Side-chain substitutions in a minibinder against a Knr4/Smi1-like protein

The target is a Knr4/Smi1-like domain-containing protein from Luteolibacter pohnpeiensis, and the sequence used may represent a single domain of it.

Target sequence: MEPFGVYFRFDDRERFLAARRAFERIKTCKESGDWPDDDGGWREFFDQQALDHFWWPTSSELEDFKKLYFTIPVDERHKDPRLQHPWDFMSMFEAFKDGDYGLEDFDEDGEGTGCLIFDPHGHPYGGTGCMRAFIEAFDMEITGVND

Starting binder, 94 residues: MLSLEELEKDIRILKFLFKEAFKEEKKKDGGSDESKKELRELLYAEIKALKEIVRKVIRVYDGDDEGPETADIYEEIYEKLEILESLLKKLEEQ

The two are predicted to dock like this:
């Protein structure tokens, strides 16, 4: 039986190694229950290239987003490209914190592919959205999900 | 029809906006208190509306019977309903 995992590929092994280092920090926080309160505790693990994958609205952009969000019907929001923002940085960690699963490993197979391995404690466990956002932040491409 | 994936995205965004509505500002930013009150009022109405949509989805799945896949979807949707109810309770405390 294959473990639960999010599969990906990468061209640059240095990005994979950077992601693995950050993953180990997330795993440690999840095991201990001791999470940083703000993004300051995470910046040494996410270089600017990774940080640029996240949504960092200015105050003006946030106000514009709020106005647009509340004017578009719920069933049309997912189609409007103006509402298609990446994850905000801290929400990704909150999703990892809230997920009902253990983080097991962040492995490569030696041919430019890898897997984030997790162990759900039940169903539902919270989905793989934060895992996919995390992997993509390090310029790696999701190739599949086994859940 | 709202899919489970779309519902999850909506809840992520609602949680983000909720954090903005309750974010403790620096002591000198008095002008944003009215904006945050307006955001909380908009969130209240939106979460109530979304909760009703979720209840309609639950009634569709609550017909029984088709084994594990239906039960798994049902539990996922109830989890989302519990999150929405928790957010509403926090808004009502204000």
């Amino acid at each position: 039986m294959e473990p639960f995992g999010v599969y990906f590929r990468f061209d640059d092994r240095e990005r994979f190694l950077a992601a693995r280092r950050a993953f180990e920090r997330i795993k440690t926080c999840k095991e201990s229950g001791d999470w940083p309160d703000d993004d300051g505790g995470w910046r040494e693990f996410f270089d600017q290239q990774a940080l640029d994958h996240f949504w960092w609205p200015t105050s003006s952009e946030l106000e514009d987003f709020k106005k647009l969000y509340f004017t578009i019907p719920v069933d049309e929001r997912h189609k409007d490209p103006r509402l298609q923002h990446p994850w905000d940085f801290m929400s990704m960690f909150e999703a990892f914190k809230d997920g009902d699963y253990g983080l097991e490993d962040f492995d490569e197979d030696g041919e430019g592919t890898g897997c984030l391995i997790f162990d759900p404690h039940g169903h539902p466990y919270g989905g793989t959205g934060c895992m996919r956002a995390f992997i993509e932040a390090f310029d790696m491409e999701i190739t599949g999900v086994n859940d | 029809m709202l899919s489970l994936e779309e519902l999850e995205k909506d809840i992520r965004i609602l949680k983000f906006l909720f954090k903005e509505a309750f974010k403790e500002e620096k002591k000198k930013d008095g002008g944003s208190d009215e904006s945050k009150k307006e955001l909380r009022e908009l969130l209240y109405a939106e979460i109530k509306a979304l909760k009703e949509i979720v209840r309609k989805v639950i009634r569709v799945y609550d017909g029984d019977d088709e084994g594990p896949e239906t039960a798994d979807i049902y539990e996922e949707i109830y989890e989302k309903l519990e999150i929405l109810e928790s957010l509403l309770k926090k808004l009502e405390e204000q």

The target's site combines helices and loops. Its helical residues include L62, F65, K66, Y69 and F70, along with the acidic E94 and D98, while loops supply W55, W87, D88, H123 and P124. The binder meets this surface with three helices. All structures and outcomes here are computed, and none rests on measurement. Each step is compared with the working design, the best variant up to that point.

The first step is L39M, in the binder's second helix. Once it is made, the binder is predicted to grip the target about as tightly as the starting design does. L39 lies against target K66 and F70, whereas the more flexible methionine touches only K66. The contact with F70 therefore appears dispensable from this position. The leucine is retained.

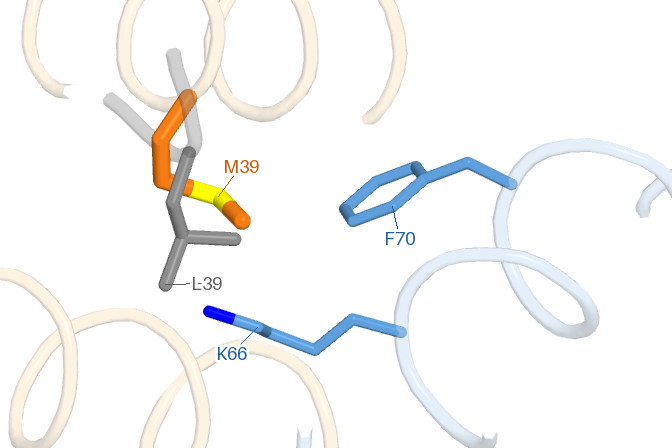
L39M beside target K66 and F70, with the old side chain in gray, the new one in orange and target residues in blue. The close-ups each come from a single predicted structure, whose polar contacts are dashed; the text counts only contacts that most of the models share.

The next step is E76Y, in the third helix, and the prediction is that it enhances binding. Both side chains rest on target P124, but tyrosine offers a flat aromatic face, which generally suits a proline ring. The first helix also gains contacts: binder L4 reaches target P124, E5 forms a salt bridge with target R132, and E8 meets target G126. Binder L14 and E79 lose contact with target Y69 and P124, respectively. The benefit may thus reflect a broader reseating as well as the ring itself. This variant becomes the working design.

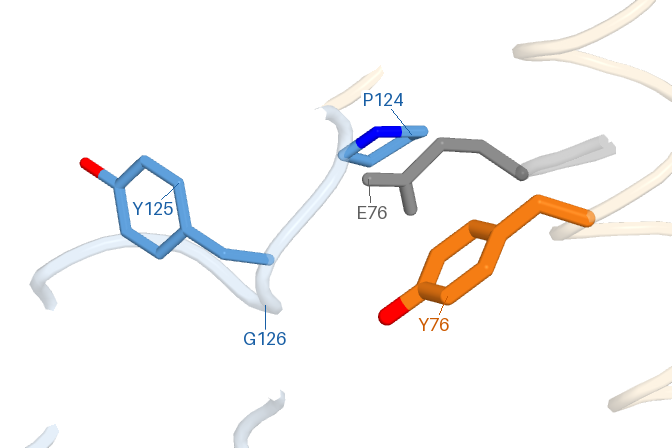
E76Y with target P124, Y125 and G126, the old binder laid onto the new pose.

The Y76F variant shows poorer predicted binding. Phenylalanine still covers target P124, but it lacks the hydroxyl, which suggests that a ring alone is insufficient beside this loop. Farther away, binder E6, K9 and D10 lose interactions with target H78, while D10 gains a backbone hydrogen bond with target Y69. The tyrosine stays.

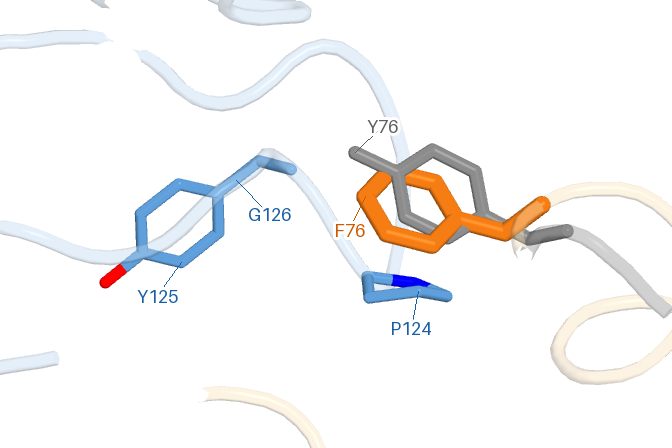
Y76F with target P124, Y125 and G126.

Against the working design, Y76H likely ties on predicted binding. Histidine keeps the contact with target P124, although binder L4 loses its own. Like tyrosine, histidine combines a ring with a hydrogen-bond donor, which may explain why it serves where phenylalanine falls short. With no gain, it is not adopted.

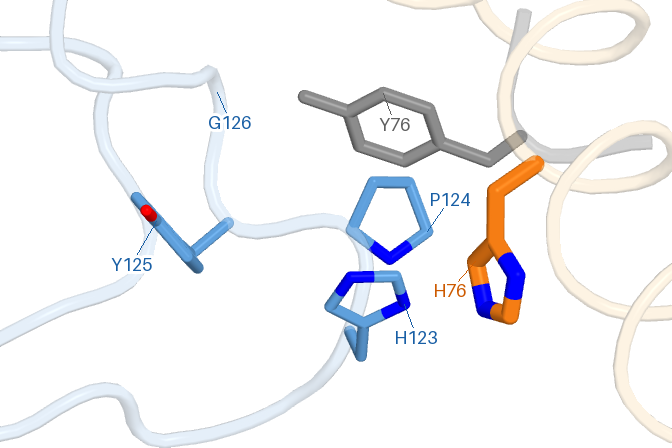
Y76H with target H123, P124, Y125 and G126.

The L42N variant, altered in the second helix, is modelled as a binder equivalent to the working design. Asparagine touches target F70 just as leucine does, despite being polar. This contact apparently does not require a hydrophobic side chain. The working design keeps L42.

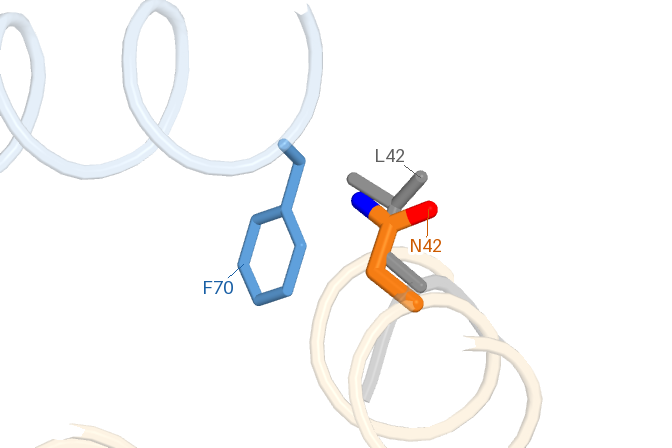
L42N beside target F70.

Once L42F is made, the binder is expected to hold the target more loosely. The new ring still meets target F70, but neighboring binder L43 no longer does, and binder I73 separates from target H123. Binder D10 also trades target H78 for Y69, which binder L14 now touches too. A plausible reading is that the bulkier side chain disturbs how the helices sit. It is discarded.

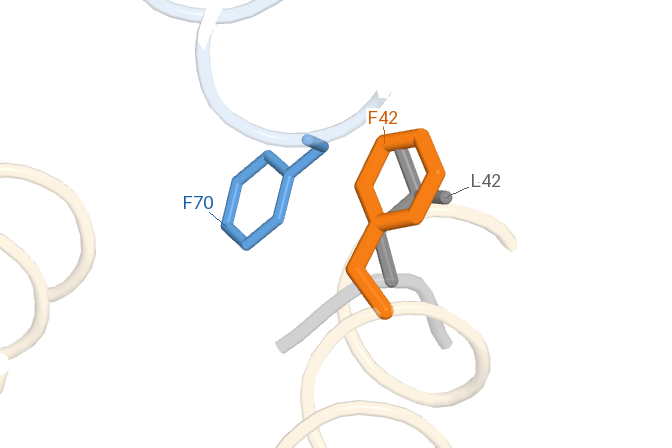
L42F beside target F70.

The following step pairs E20D, in the first helix, with Y76F, and the predicted effect is reduced binding. The shorter aspartate gives up the contact with target L62 and forms a salt bridge with target K66, while F76 remains on target P124. Binder L50 and I73 lose touch with target V74 and H123, respectively. Since Y76F is unfavorable alone, the effect of E20D is unresolved, except that it does not rescue the pair. Neither is kept.

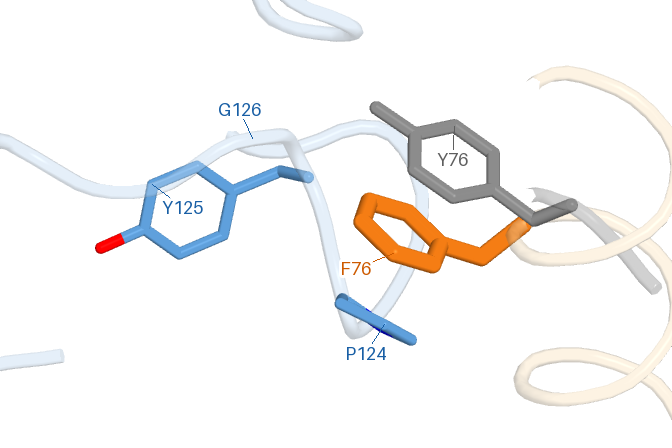
Y76F, from the variant that also carries E20D, with target P124, Y125 and G126.

The Y76R variant shows essentially unchanged binding in the model. Arginine lies along target P124 and donates a hydrogen bond to the backbone of target H123, so an aromatic ring is not required. Tyrosine, histidine and arginine can all donate hydrogen bonds, unlike phenylalanine and charged glutamate, and this may be the property that the loop rewards. Y76 remains in place.

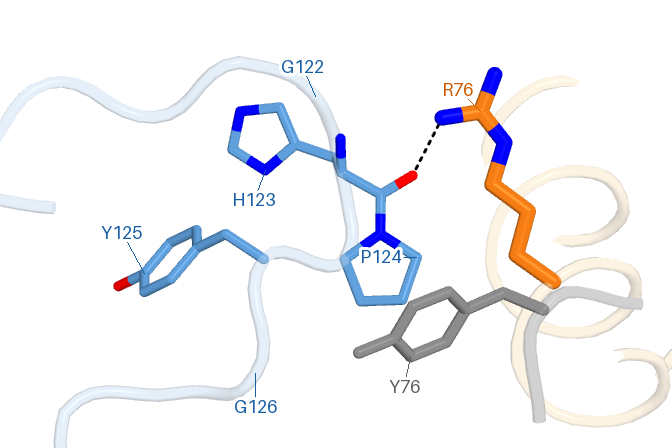
Y76R with the target loop from G122 to G126.

Against the working design, R12K in the first helix is predicted to lose on binding by a large margin. Lysine retains the positive charge and still touches target W87 and S91. Elsewhere, binder D10 switches from target H78 to Y69, binder L14 reaches target F70, and binder I73 leaves target H123. These changes do not readily explain the size of the loss. One possibility is that arginine's flat guanidinium group lies against tryptophan in a way that lysine's amine cannot. R12 is retained.

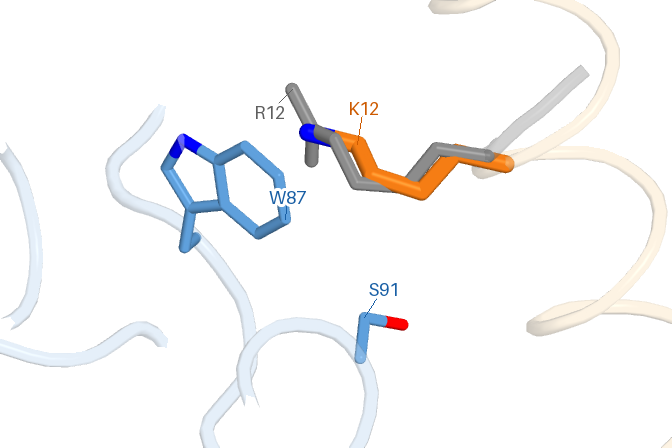
R12K with target W87 and S91.

The variant combining R12Q and L42A is computed to be a weaker binder than the working design. Glutamine keeps target W87, leaves S91, touches E94 and A95, and hydrogen-bonds to D98. Alanine still contacts target F70, but binder L43 does not. Binder E8 also comes close to target D98, placing like charges together, and binder K9 and D10 lose hydrogen bonds to target Q84 and H78. The loss fits a need for arginine at position 12, although L42A may contribute. Both substitutions are dropped.

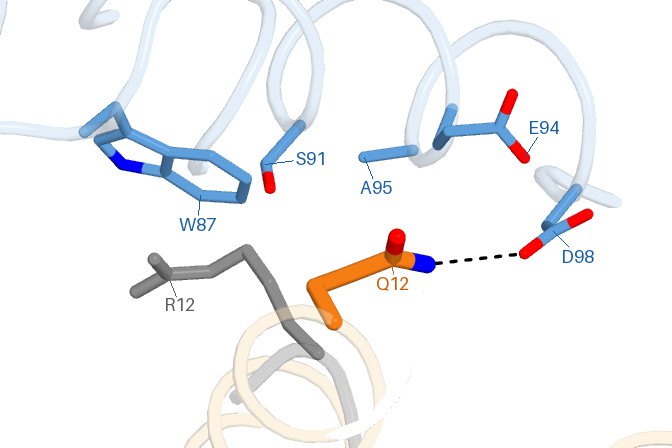
R12Q with target W87, S91, E94, A95 and D98.

With I13L in the first helix, the predicted grip is about as tight as that of the working design. Both isomers sit against target F65 and Y69. Nearby contacts rearrange, with binder L2 reaching target D75 and binder L4 and K9 leaving target P124 and H78, but the changes seem to balance. This aromatic patch appears to accept either branching pattern, and I13 stays.

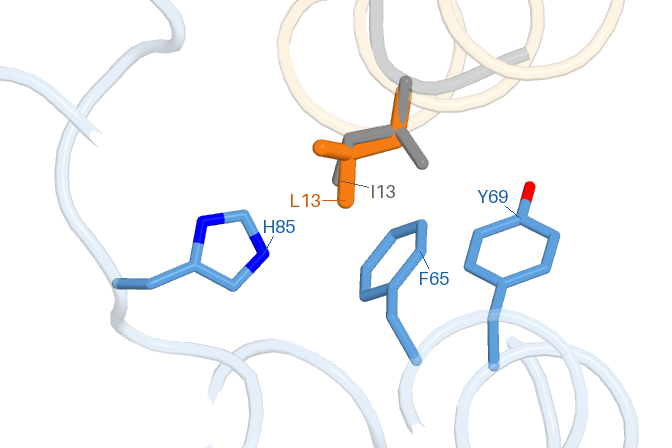
I13L with target F65, Y69 and H85.

The next substitution, E8Q in the first helix, is predicted to reduce binding. Glutamate sits against target G126, whereas glutamine only grazes it. Binder L4 also loses target P124, and binder E24 approaches the like-charged target E63. Because the two side chains are similar in size, the carboxylate may be what helps seat this end of the helix on the loop. E8 is kept.

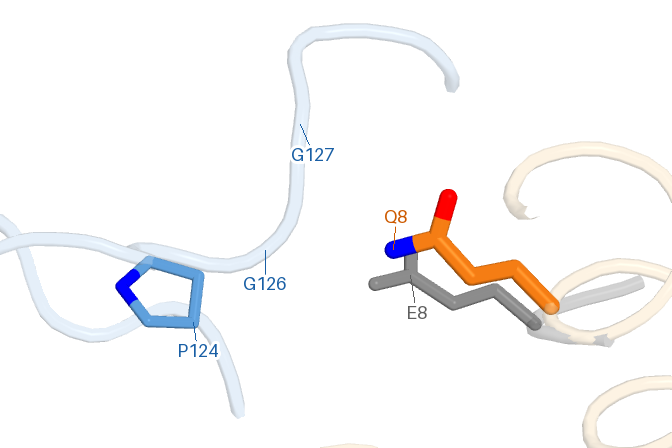
E8Q with target P124, G126 and G127.

The variant carrying L42N and I73K shows no appreciable change in predicted binding. N42 again meets target F70. In the third helix, isoleucine touches target H123 and P124, while lysine reaches only H123. Binder L4 and E8 lose their contacts with the same loop, and binder K19 loses its salt bridge to target E94. The contacts do not explain why these losses cost so little. The pair is not carried forward.

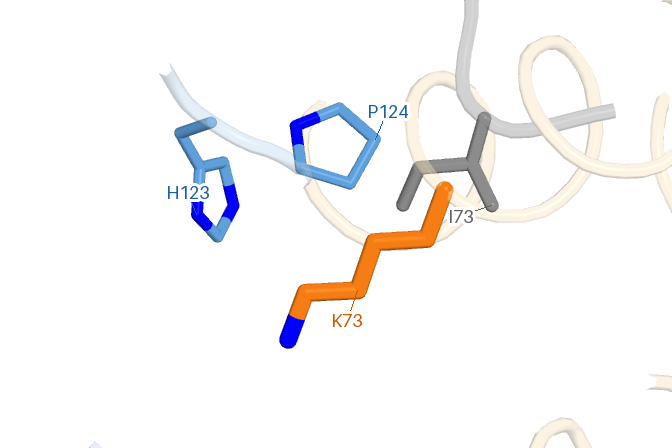
I73K with target H123 and P124.

Against the working design, F16W in the first helix likely loses on binding, according to the model. Phenylalanine fits among target W55, L62 and D88. Tryptophan keeps these partners and adds target P57 and F65, while binder L4 comes away from target P124. The larger ring may fit this space less comfortably despite touching more of it. F16 stays.

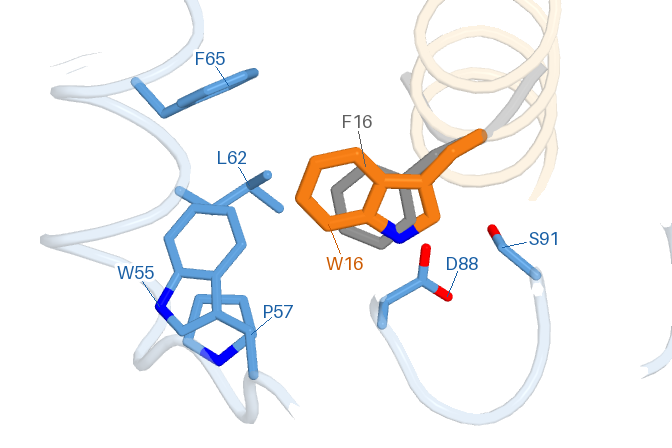
F16W with target W55, P57, L62, F65, D88 and S91.

The variant with I13V and I53A, set against the working design, is predicted to bind equivalently. Valine preserves the contacts with target F65 and Y69, and position 53 in the second helix is only marginally in contact with target V74 in either form. Binder D10 gains hydrogen bonds with target Y69 and a salt bridge with target R77, perhaps offsetting interactions lost at target H78 and G126. The smaller side chains are tolerated together but are not adopted.

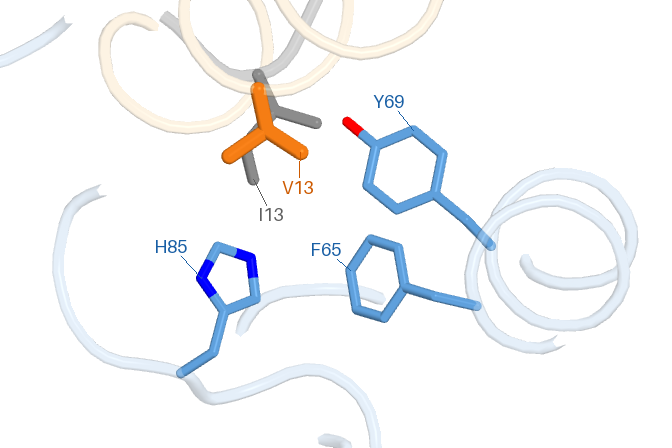
I13V with target F65, Y69 and H85.

Once L17F is made in the first helix, the binder is predicted to grip the target more tightly. Leucine contacts target K66, Y69 and F70, and phenylalanine keeps all of them while extending to F65. Binder K19 also gains a hydrogen bond to target S91. The ring probably fills this aromatic patch more completely than leucine can. This variant becomes the working design.

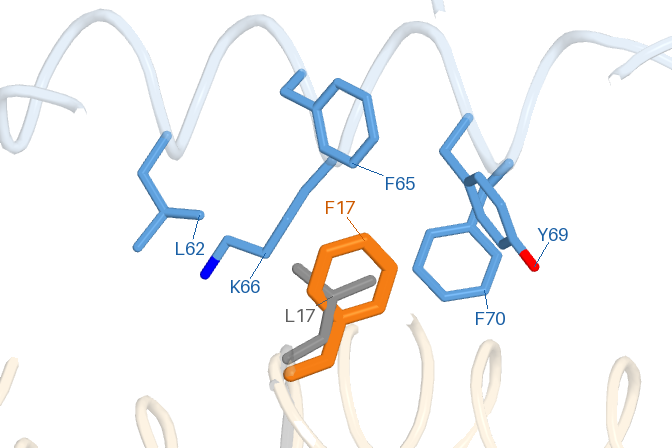
L17F with target L62, F65, K66, Y69 and F70.

The next step combines K19R in the first helix with P68Q in the third, and the prediction is enhanced binding. Lysine already hydrogen-bonds to target S91 and pairs with E94. Arginine retains both, adds a salt bridge to target D88 and lies against M90, as its broad guanidinium group can engage several partners at once. Binder K15 also settles against target E94. Position 68 has no persistent target contact as either residue, though replacing proline could affect the helix. The contacts point toward R19, but neither substitution is tested alone. Both enter the working design.

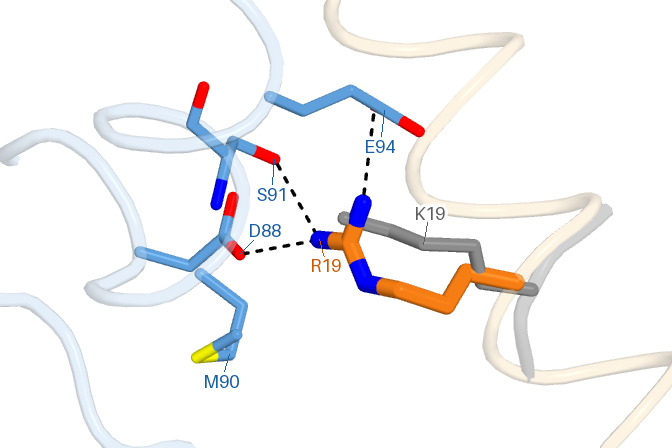
K19R with target D88, M90, S91 and E94.

In this new background, the L42N variant shows unchanged predicted binding. Asparagine maintains the contact with target F70, which binder L39 now touches as well. The result again suggests that position 42 tolerates a polar residue of about leucine's size. L42 is retained.

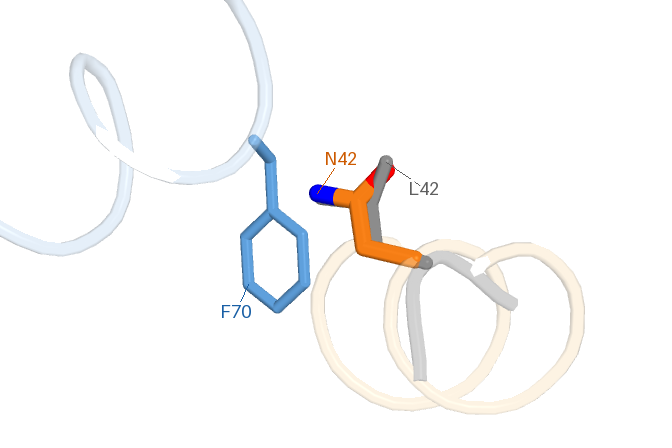
L42N beside target F70.

The best design overall carries L17F, K19R, P68Q and E76Y. It is predicted to bind far better than the starting design, and its interface is modelled with confidence. In this model, the binder's Y76 also hydrogen-bonds to the backbone of target G126.

Final sequence: MLSLEELEKDIRILKFFFREAFKEEKKKDGGSDESKKELRELLYAEIKALKEIVRKVIRVYDGDDEGQETADIYEYIYEKLEILESLLKKLEEQ

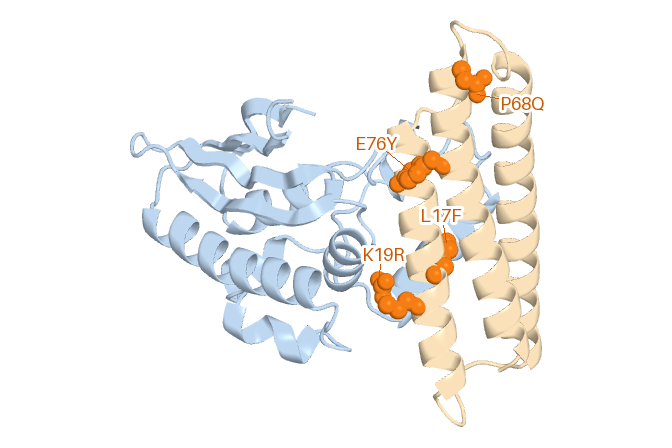
The whole final complex, with the target in pale blue, the binder in pale orange and side chains that differ from the start as orange spheres.

The predictions favor a binder whose first helix carries most of the interface. The target patch of F65, Y69 and F70 prefers phenylalanine to leucine at binder position 17, with a branched aliphatic residue at 13. Phenylalanine at 16 suits the space by target W55 and L62. Arginine is strongly preferred to lysine at 12, against target W87 and S91. Basic residues at 15 and 19 complement target D88, E94 and D98, with arginine at 19 supported only in combination with Q68. The target loop around P124 and G126 favors glutamate at binder position 8 and, at 76, a large hydrogen-bond donor such as tyrosine, histidine or arginine. Position 39 accepts methionine and position 42 asparagine. The predictions argue against extra bulk at 16 or 42, glutamine at 8, phenylalanine or glutamate at 76, and above all lysine at 12.